The target was a bacterial addiction module antitoxin.

Target sequence: MPYKIIPTPEFIKNVKNLRKKFKNIKTDIENLSLKLENNPTIGTKLSTNTYKIRLKNSDINKGKSGGYRVITYIVNQQNEIILLTIYAKSNQEIITDSEIEKLIDNTNN

Starting minibinder sequence: SEEIKEILKLYSPEFKEALKKKASEFYGKSYEEVIKKFVLDFKKYGPINPYTFLFILYIYYYLN

Predicted starting complex, target first:
Amino acid sequence: MPYKIIPTPEFIKNVKNLRKKFKNIKTDIENLSLKLENNPTIGTKLSTNTYKIRLKNSDINKGKSGGYRVITYIVNQQNEIILLTIYAKSNQEIITDSEIEKLIDNTNN
Amino acid sequence: SEEIKEILKLYSPEFKEALKKKASEFYGKSYEEVIKKFVLDFKKYGPINPYTFLFILYIYYYLN
Repeated sequence: MPYKIIPTPEFIKNVKNLRKKFKNIKTDIENLSLKLENNPTIGTKLSTNTYKIRLKNSDINKGKSGGYRVITYIVNQQNEIILLTIYAKSNQEIITDSEIEKLIDNTNN
Repeated sequence: SEEIKEILKLYSPEFKEALKKKASEFYGKSYEEVIKKFVLDFKKYGPINPYTFLFILYIYYYLN
């Protein structure tokens, strides 16, 4: 079974807010989904089944430093890649373990 | 068109039903419009996992 990509309400809320400033975010996310299809575990491992992905922001001149961060949670038994949240590095430098645990608990099923 | 029909043969009837349902119920778009995007994305990226494409559609249309 191929992996299914599932955005959380938190992810969607943040995309809507970021889209106000960054008009090409939807295309950047679409490109991410294609990369995830080929490799569900891309990014830096934060803990078991949890990864942080640096996603280029097409709307800025220097995508590396001002890009997005996407937190994923892999549910291997269900073949699911959950997009827990997205943020711009300029708005948030660090995401805490407590924040991630809350996001995972909200997907509790 | 014949090209669209050939591409869609690679995908299940359930996928086609999901496209039709999402076009009308969630996006307010014609099935023809959604199929055009599907075919364009198929040509650009190659064969796409049905679940990945449904996510792409969601991002493309729902977040307008």

All structures and binding outcomes described here came from computation, and none was measured.

The first trial introduced p.Phe55His, p.Tyr58Asn and p.Tyr62Glu into the binder, and computed binding went down sharply. Phe55 had rested against target Ile5, Pro7, Ile29, Ser33 and Leu83, and Tyr58 against target Pro7 and Ile12, while Tyr62 only grazed the surface. The variant could not be placed reliably, but polar side chains probably suited this largely hydrophobic patch poorly. The starting sequence remained the working design.

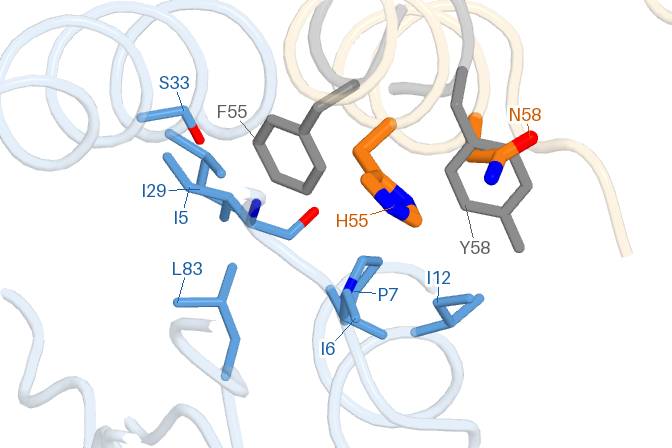
The substitutions p.Phe55His and p.Tyr58Asn are shown with old side chains in gray, new ones in orange, and target residues, including Ile5, Pro7, Ile12 and Ile29, in blue. In every panel, a dashed line is a polar contact in that particular model; the text counts only contacts that most of the models share.

With p.Tyr45Met, p.Thr52Asn and p.Ile56Asn, predicted binding was weaker. Binder Tyr45 and Ile56 had both contacted target Leu34, and binder Thr52 had hydrogen-bonded to target Glu37. No dependable pose emerged, so a loss of nonpolar cover over Leu34 was only a possible explanation.

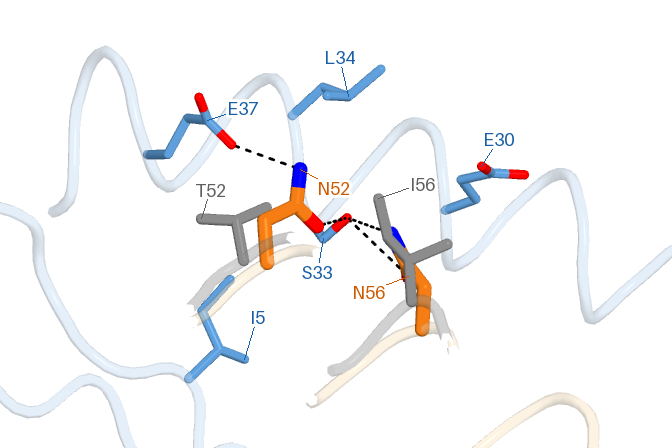
The substitutions p.Thr52Asn and p.Ile56Asn are shown near target Glu30, Ser33, Leu34 and Glu37.

The combination of p.Tyr58Pro, p.Tyr62Trp and p.Leu63Lys was predicted to be highly deleterious. Binder Leu63 had lain against target Ile12, Val15 and Lys16, with its backbone hydrogen-bonded to target Arg19. The new contacts were uncertain. Proline may have distorted the binder's fourth helix, and lysine may have been repelled by the nearby basic residues of the target.

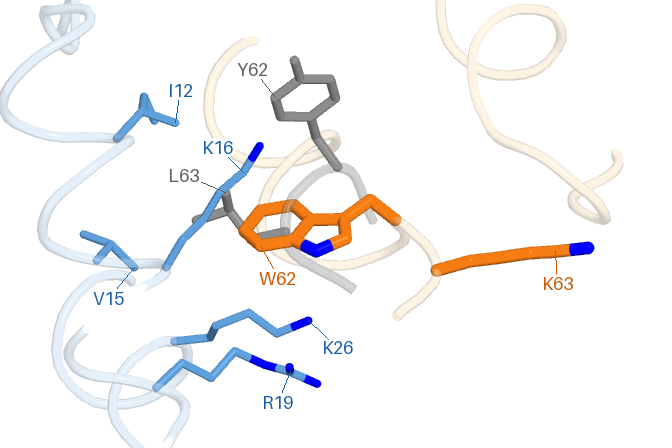
Overlaid on the earlier pose, p.Leu63Lys and p.Tyr62Trp appear with target Ile12, Val15, Lys16 and Arg19.

A variant carrying p.Asn49Leu, p.Ile56Val and p.Leu63Arg was expected to be a much weaker binder. Binder Asn49 had touched target Pro2 and Glu37, and binder Ile56 had touched target Glu30 and Leu34. Valine shortened a contacting side chain, and arginine again put a positive charge at position 63. Either could have contributed, although the model gave no trustworthy arrangement to inspect.

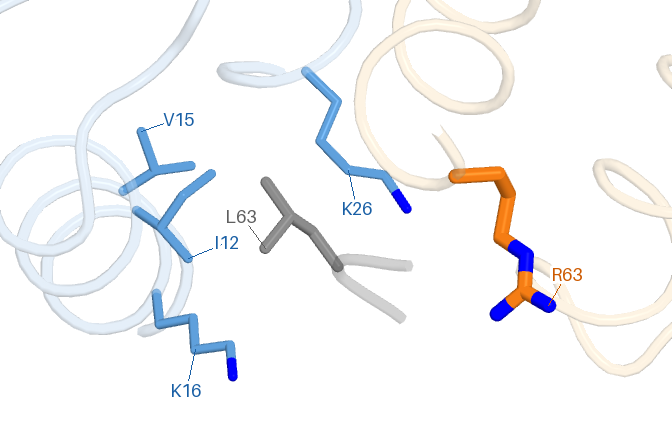
The substitution p.Leu63Arg is laid onto the earlier pose beside target Ile12, Val15, Lys16 and Lys26.

When p.Lys37Gln accompanied p.Ile56Val and p.Leu63Arg, computed binding again went far down. Binder Lys37 had made only marginal contact with target Glu30, and the variant's placement was unresolved. The repeated result cast suspicion on the substitutions shared with the previous trial, without separating them.

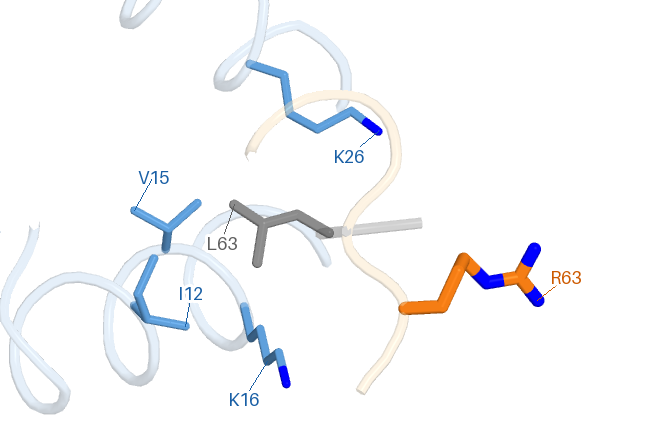
Target Ile12, Val15, Lys16 and Lys26 are drawn around p.Leu63Arg, with this variant superimposed on the earlier pose.

Together, p.Tyr51Phe, p.Ile56Val and p.Tyr60His were predicted to destabilize the complex. Binder Tyr51 had leaned on target Pro2 and Lys4, and the backbone of binder Tyr60 had hydrogen-bonded to target Lys26. Without a reliable pose, the cause stayed open. The loss was smaller than when Val56 came with Arg63, which suggested that the arginine had carried a cost of its own.

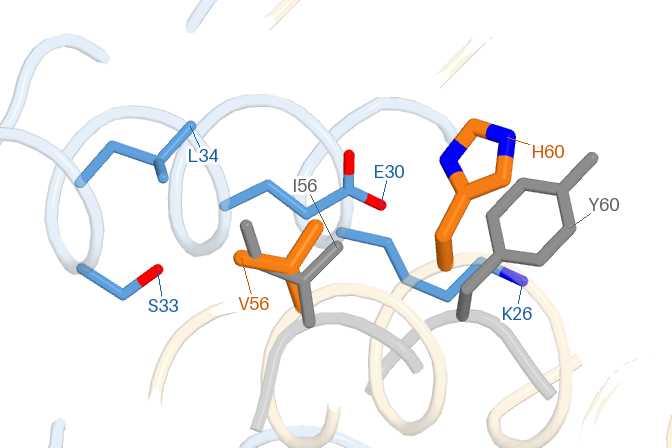
The substitutions p.Ile56Val and p.Tyr60His appear with target Lys26, Glu30, Ser33 and Leu34.

The next trial paired p.Asn49His with p.Ile59Trp, and predicted binding was weaker. Binder Ile59 had fitted against target Lys26 and Ile29. A bulky indole may have been hard to accommodate against that target helix, but the new geometry was uncertain and the histidine could also have mattered.

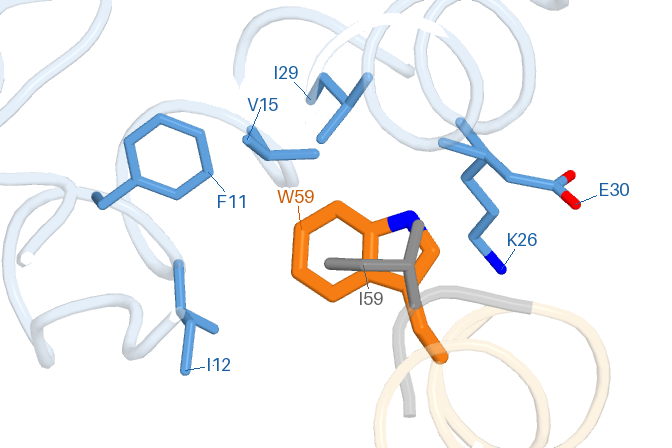
The substitution p.Ile59Trp is shown among target Phe11, Ile12, Val15, Lys26 and Ile29.

The pair p.Tyr27Phe and p.Asn64Asp was predicted to be neutral. Binder position 27 had no lasting contact with the target in either form. At the binder's C terminus, aspartate turned a hydrogen bond with target Lys26 into a salt bridge, perhaps gaining little because the charges had to give up contact with water. Neither substitution was kept.

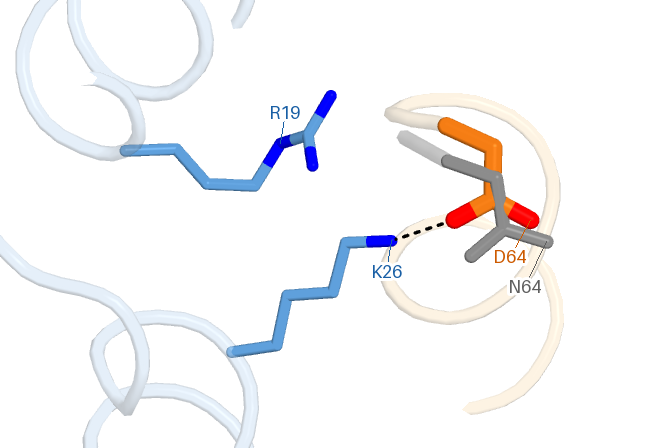
The substitution p.Asn64Asp is drawn beside target Arg19 and Lys26.

With p.Asn49Ser and p.Tyr60His, computed binding went up. Binder Ser49 retained the backbone hydrogen bond to target Glu37 but shed the asparagine's packing against target Pro2 and Glu37. Binder His60 kept the backbone hydrogen bond to target Lys26. These contacts did not explain the gain, and His60 had also appeared in a variant predicted to be weaker. Both substitutions entered the working design.

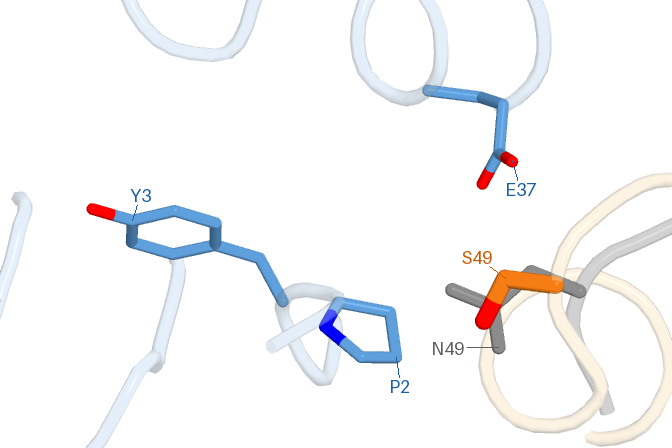
The substitution p.Asn49Ser is shown with target Pro2, Tyr3 and Glu37.

The substitutions p.Phe15Glu, p.Lys22Gly and p.Tyr62Glu were predicted to stabilize the complex. Binder Tyr62 had no persistent contact in the working design, whereas Glu62 formed a salt bridge with target Lys16. Binder Glu15 just brushed target Pro2, and position 22 made no steady contact. Elsewhere, binder Ile59 and Leu63 lost their packing against target Ile29 and Ile12, respectively, and binder His60 lost its backbone hydrogen bond.

The new charge pair plausibly outweighed those losses, although it was not tested alone. Glu62 had also been part of the first trial, where replacing Phe55 and Tyr58 may have masked any benefit. All three substitutions were carried forward.

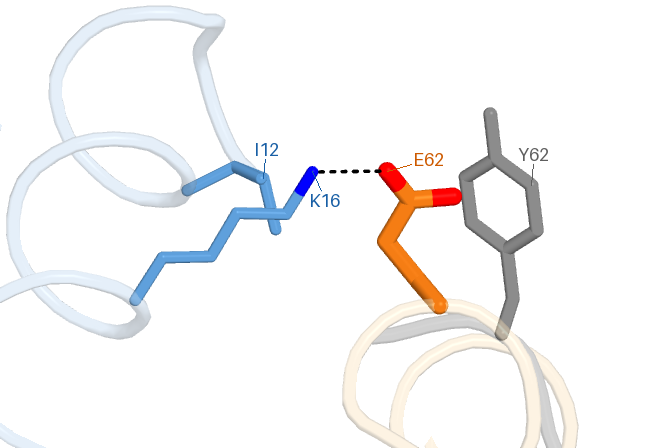
The substitution p.Tyr62Glu appears next to target Ile12 and Lys16.

After p.Tyr27Pro, p.Ile35Val and p.Tyr61Gln, predicted binding was stronger. None of these binder positions consistently touched the target before or after. Binder Tyr51, however, gained contact with target Tyr3, and binder Ser49 packed against target Glu37 in place of Pro2, which it had touched in the preceding model. An indirect effect on the binder's shape was a possible cause. This variant became the working design.

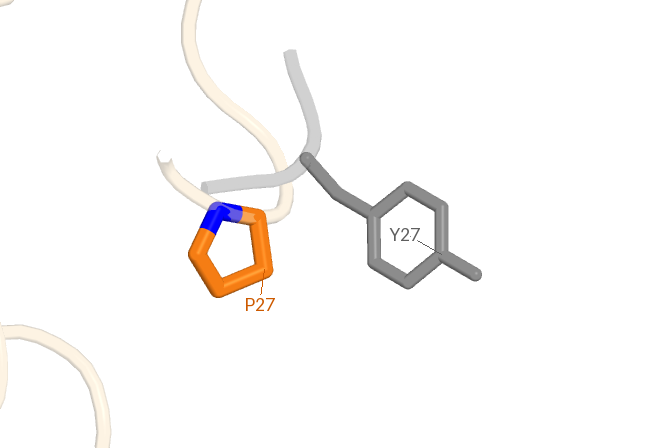
The substitution p.Tyr27Pro is shown with the old binder laid onto the new pose and no target residue near enough to draw.

Introducing p.Leu10Asn, p.Phe26Met and p.Ile48Met was predicted to be deleterious. Binder positions 10 and 26 had no stable target contacts, and position 48 only skimmed target Leu34 and Glu37 with either side chain. The losses arose elsewhere: binder Glu14 left target Met1, and binder Tyr45 lost both its hydrogen bond to target Glu30 and its packing against Leu34. Altered packing within the binder may have shifted these residues.

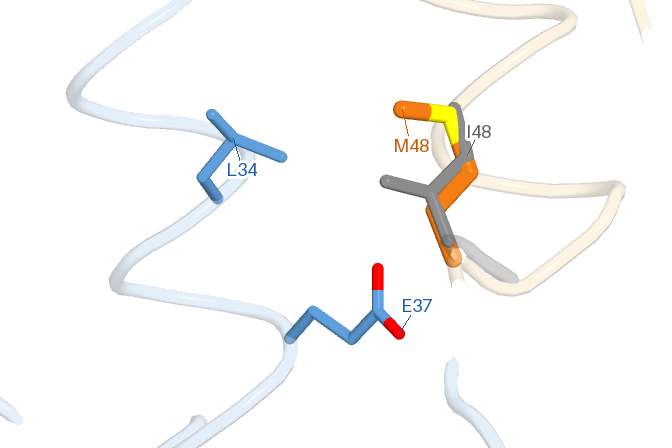
The substitution p.Ile48Met is drawn with target Leu34 and Glu37.

With just p.Phe26Met and p.Ile48Met, computed binding also went down, so the change at position 10 was not needed for a loss. Binder Met48 remained peripheral, binder Ser49 shifted its packing from target Glu37 to Pro2, and binder Tyr45 again lost its hydrogen bond to target Glu30. Phe26, Ile48 or both seemed to support the interface indirectly.

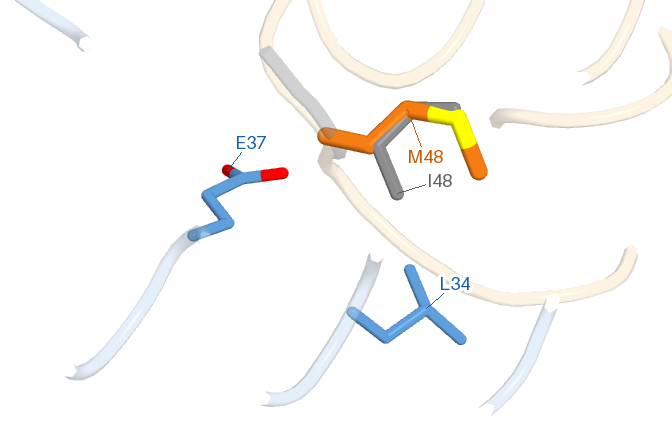
Target Leu34 and Glu37 are shown beside p.Ile48Met in this variant.

The set p.Thr52Arg, p.Glu62Asp and p.Leu63Asp was predicted to destabilize the complex severely. Binder Arg52 exchanged the threonine's hydrogen bond to target Glu37 for bonds to target Ser33 and the Glu30 backbone. The shorter binder Asp62 scarcely reached target Lys16. Binder Asp63 formed a salt bridge with target Lys26 but gave up the leucine's packing against Val15, Lys16, Arg19 and Lys26, and binder Tyr45 lost its contacts too. The new polar interactions apparently could not replace the lost packing and the Lys16 salt bridge.

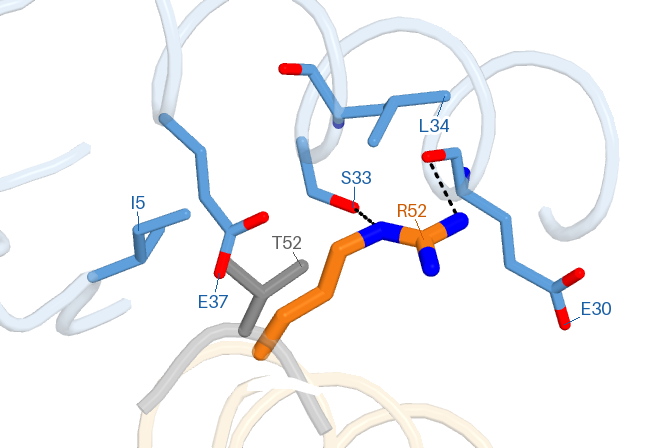
The substitution p.Thr52Arg appears among target Glu30, Ser33, Leu34 and Glu37.

The reversions p.Gly22Lys, p.Ser49Asn and p.Glu62Tyr made predicted binding much weaker. Binder position 22 still had no steady contact, while binder Asn49 added packing against target Pro2 and a hydrogen bond to the Tyr3 backbone. Binder Tyr62, however, could not form the salt bridge with target Lys16, and binder Tyr45 disengaged from target Glu30 and Leu34. The result supported a role for Glu62 without isolating it.

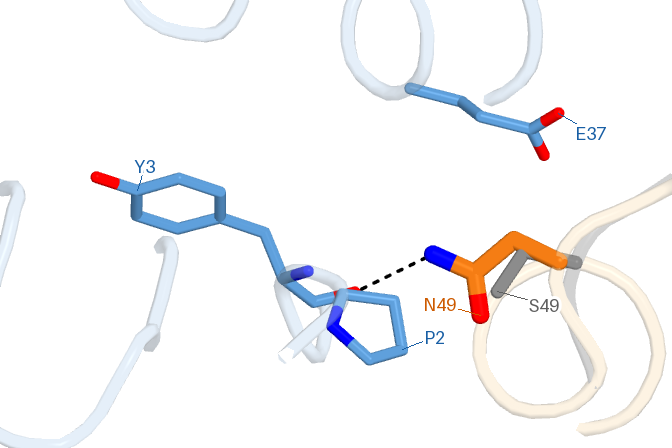
The substitution p.Ser49Asn is shown near target Pro2, Tyr3 and Glu37.

A variant with p.Ser49Lys, p.His60Asp and p.Leu63Asp was expected to be a far weaker binder. In the working design, His60 lay against target Lys26 and Glu30 and hydrogen-bonded to the latter. The variant had no well-defined pose, but Asp60 might have repelled Glu30, and Asp63 again removed the leucine's hydrophobic surface.

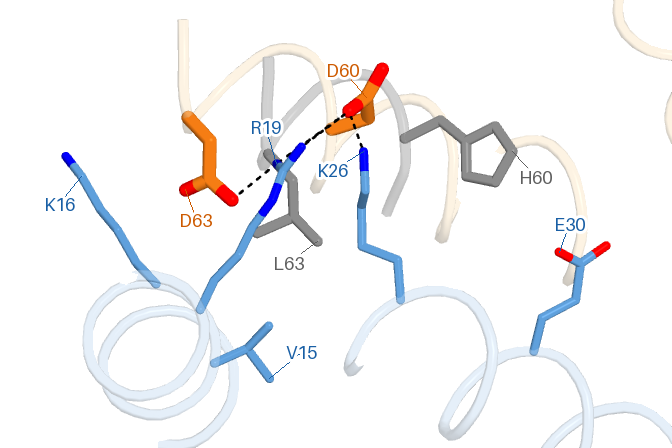
The substitutions p.Leu63Asp and p.His60Asp are drawn with target Val15, Lys16, Arg19, Lys26 and Glu30.

For p.Ser49Phe, p.His60Glu and p.Glu62Tyr, computed binding went down. Binder Phe49 kept the backbone bond to target Glu37 and reached target Pro2, which binder Tyr51 no longer contacted. Binder Glu60 gained a salt bridge with target Lys26 but lost the histidine's bond to Glu30. Binder Tyr62 still touched target Ile12 but did not pair with Lys16. Once more, a salt bridge to Lys26 came with no net predicted gain.

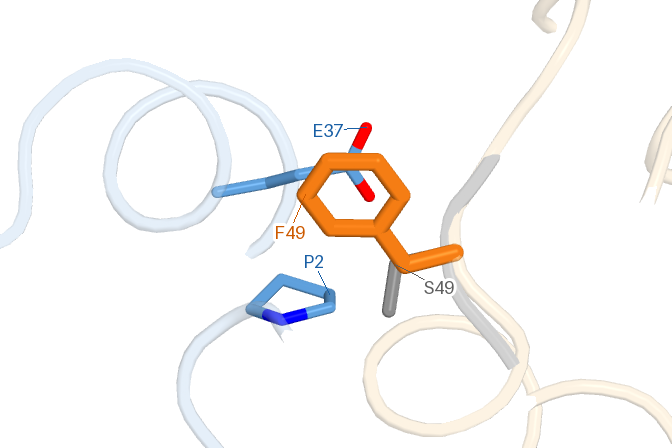
The substitution p.Ser49Phe appears beside target Pro2 and Glu37.

The combination of p.Glu14Gln, p.Tyr45Ala and p.Ile56Gln left predicted binding essentially unchanged. Binder Gln14 preserved contact with target Met1, while binder Ala45 lost the tyrosine's contacts with target Glu30 and Leu34. Binder Gln56 stayed against Glu30 and added hydrogen bonds to its backbone and to target Ser33, which may have compensated. Binder His60 also moved its hydrogen bond from target Glu30 to Lys26, and binder Ser49 lost its backbone bond. These substitutions were not retained.

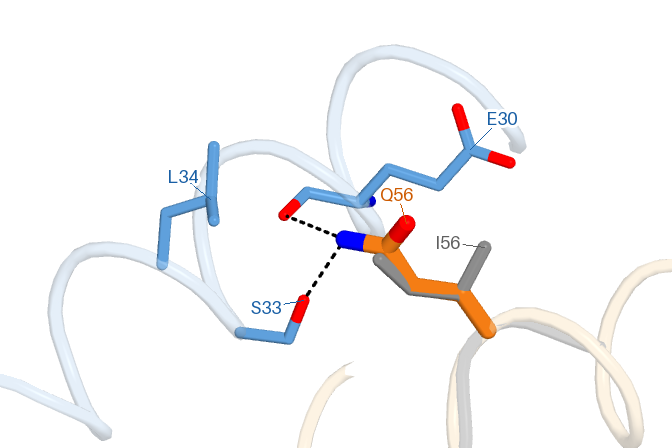
The substitution p.Ile56Gln is shown with target Glu30, Ser33 and Leu34.

The best design overall carried p.Phe15Glu, p.Lys22Gly, p.Tyr27Pro, p.Ile35Val, p.Asn49Ser, p.Tyr60His, p.Tyr61Gln and p.Tyr62Glu. It was expected to be a much stronger binder than the starting sequence, and its interface was modelled with confidence.

Final sequence: SEEIKEILKLYSPEEKEALKKGASEFPGKSYEEVVKKFVLDFKKYGPISPYTFLFILYIHQELN

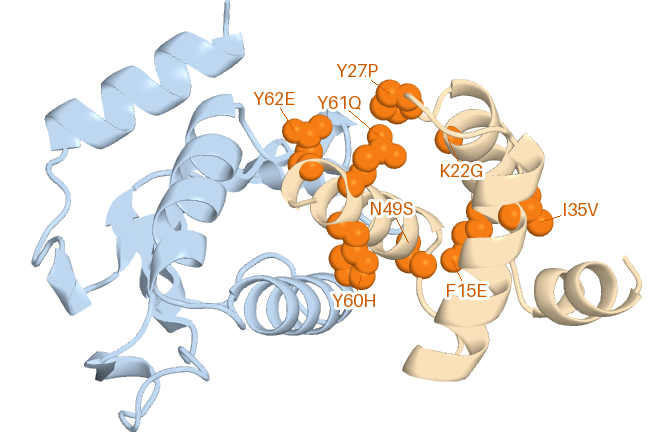
The whole final complex is shown with the target in pale blue, the binder in pale orange, and side chains that differ from the start as orange spheres.

For this target, the predictions favored an interface carried mainly by the binder's fourth helix, although every preference was inferred from grouped substitutions. Aromatic Phe55 and Tyr58 covered the target's hydrophobic patch of Ile5, Pro7, Ile12, Ile29 and Leu83, Tyr51 lay along target Pro2 to Lys4, and aliphatic Leu63 sat against target Val15 and its basic neighbors. Around this core, the models favored a glutamate at binder position 62, long enough to reach target Lys16, a histidine at 60 facing target Glu30, and small Ser49 and Thr52 at target Glu37. Binder Tyr45 appeared replaceable, at least in a variant that also carried Gln56.

The predictions disfavored variants with a charge of either sign at binder position 63, polar replacements for the aromatics at 55 and 58, proline within that helix, tryptophan at 59, or methionines at both 26 and 48. Added hydrogen bonds or salt bridges, particularly those to target Lys26, were not in themselves a sign of stronger predicted binding.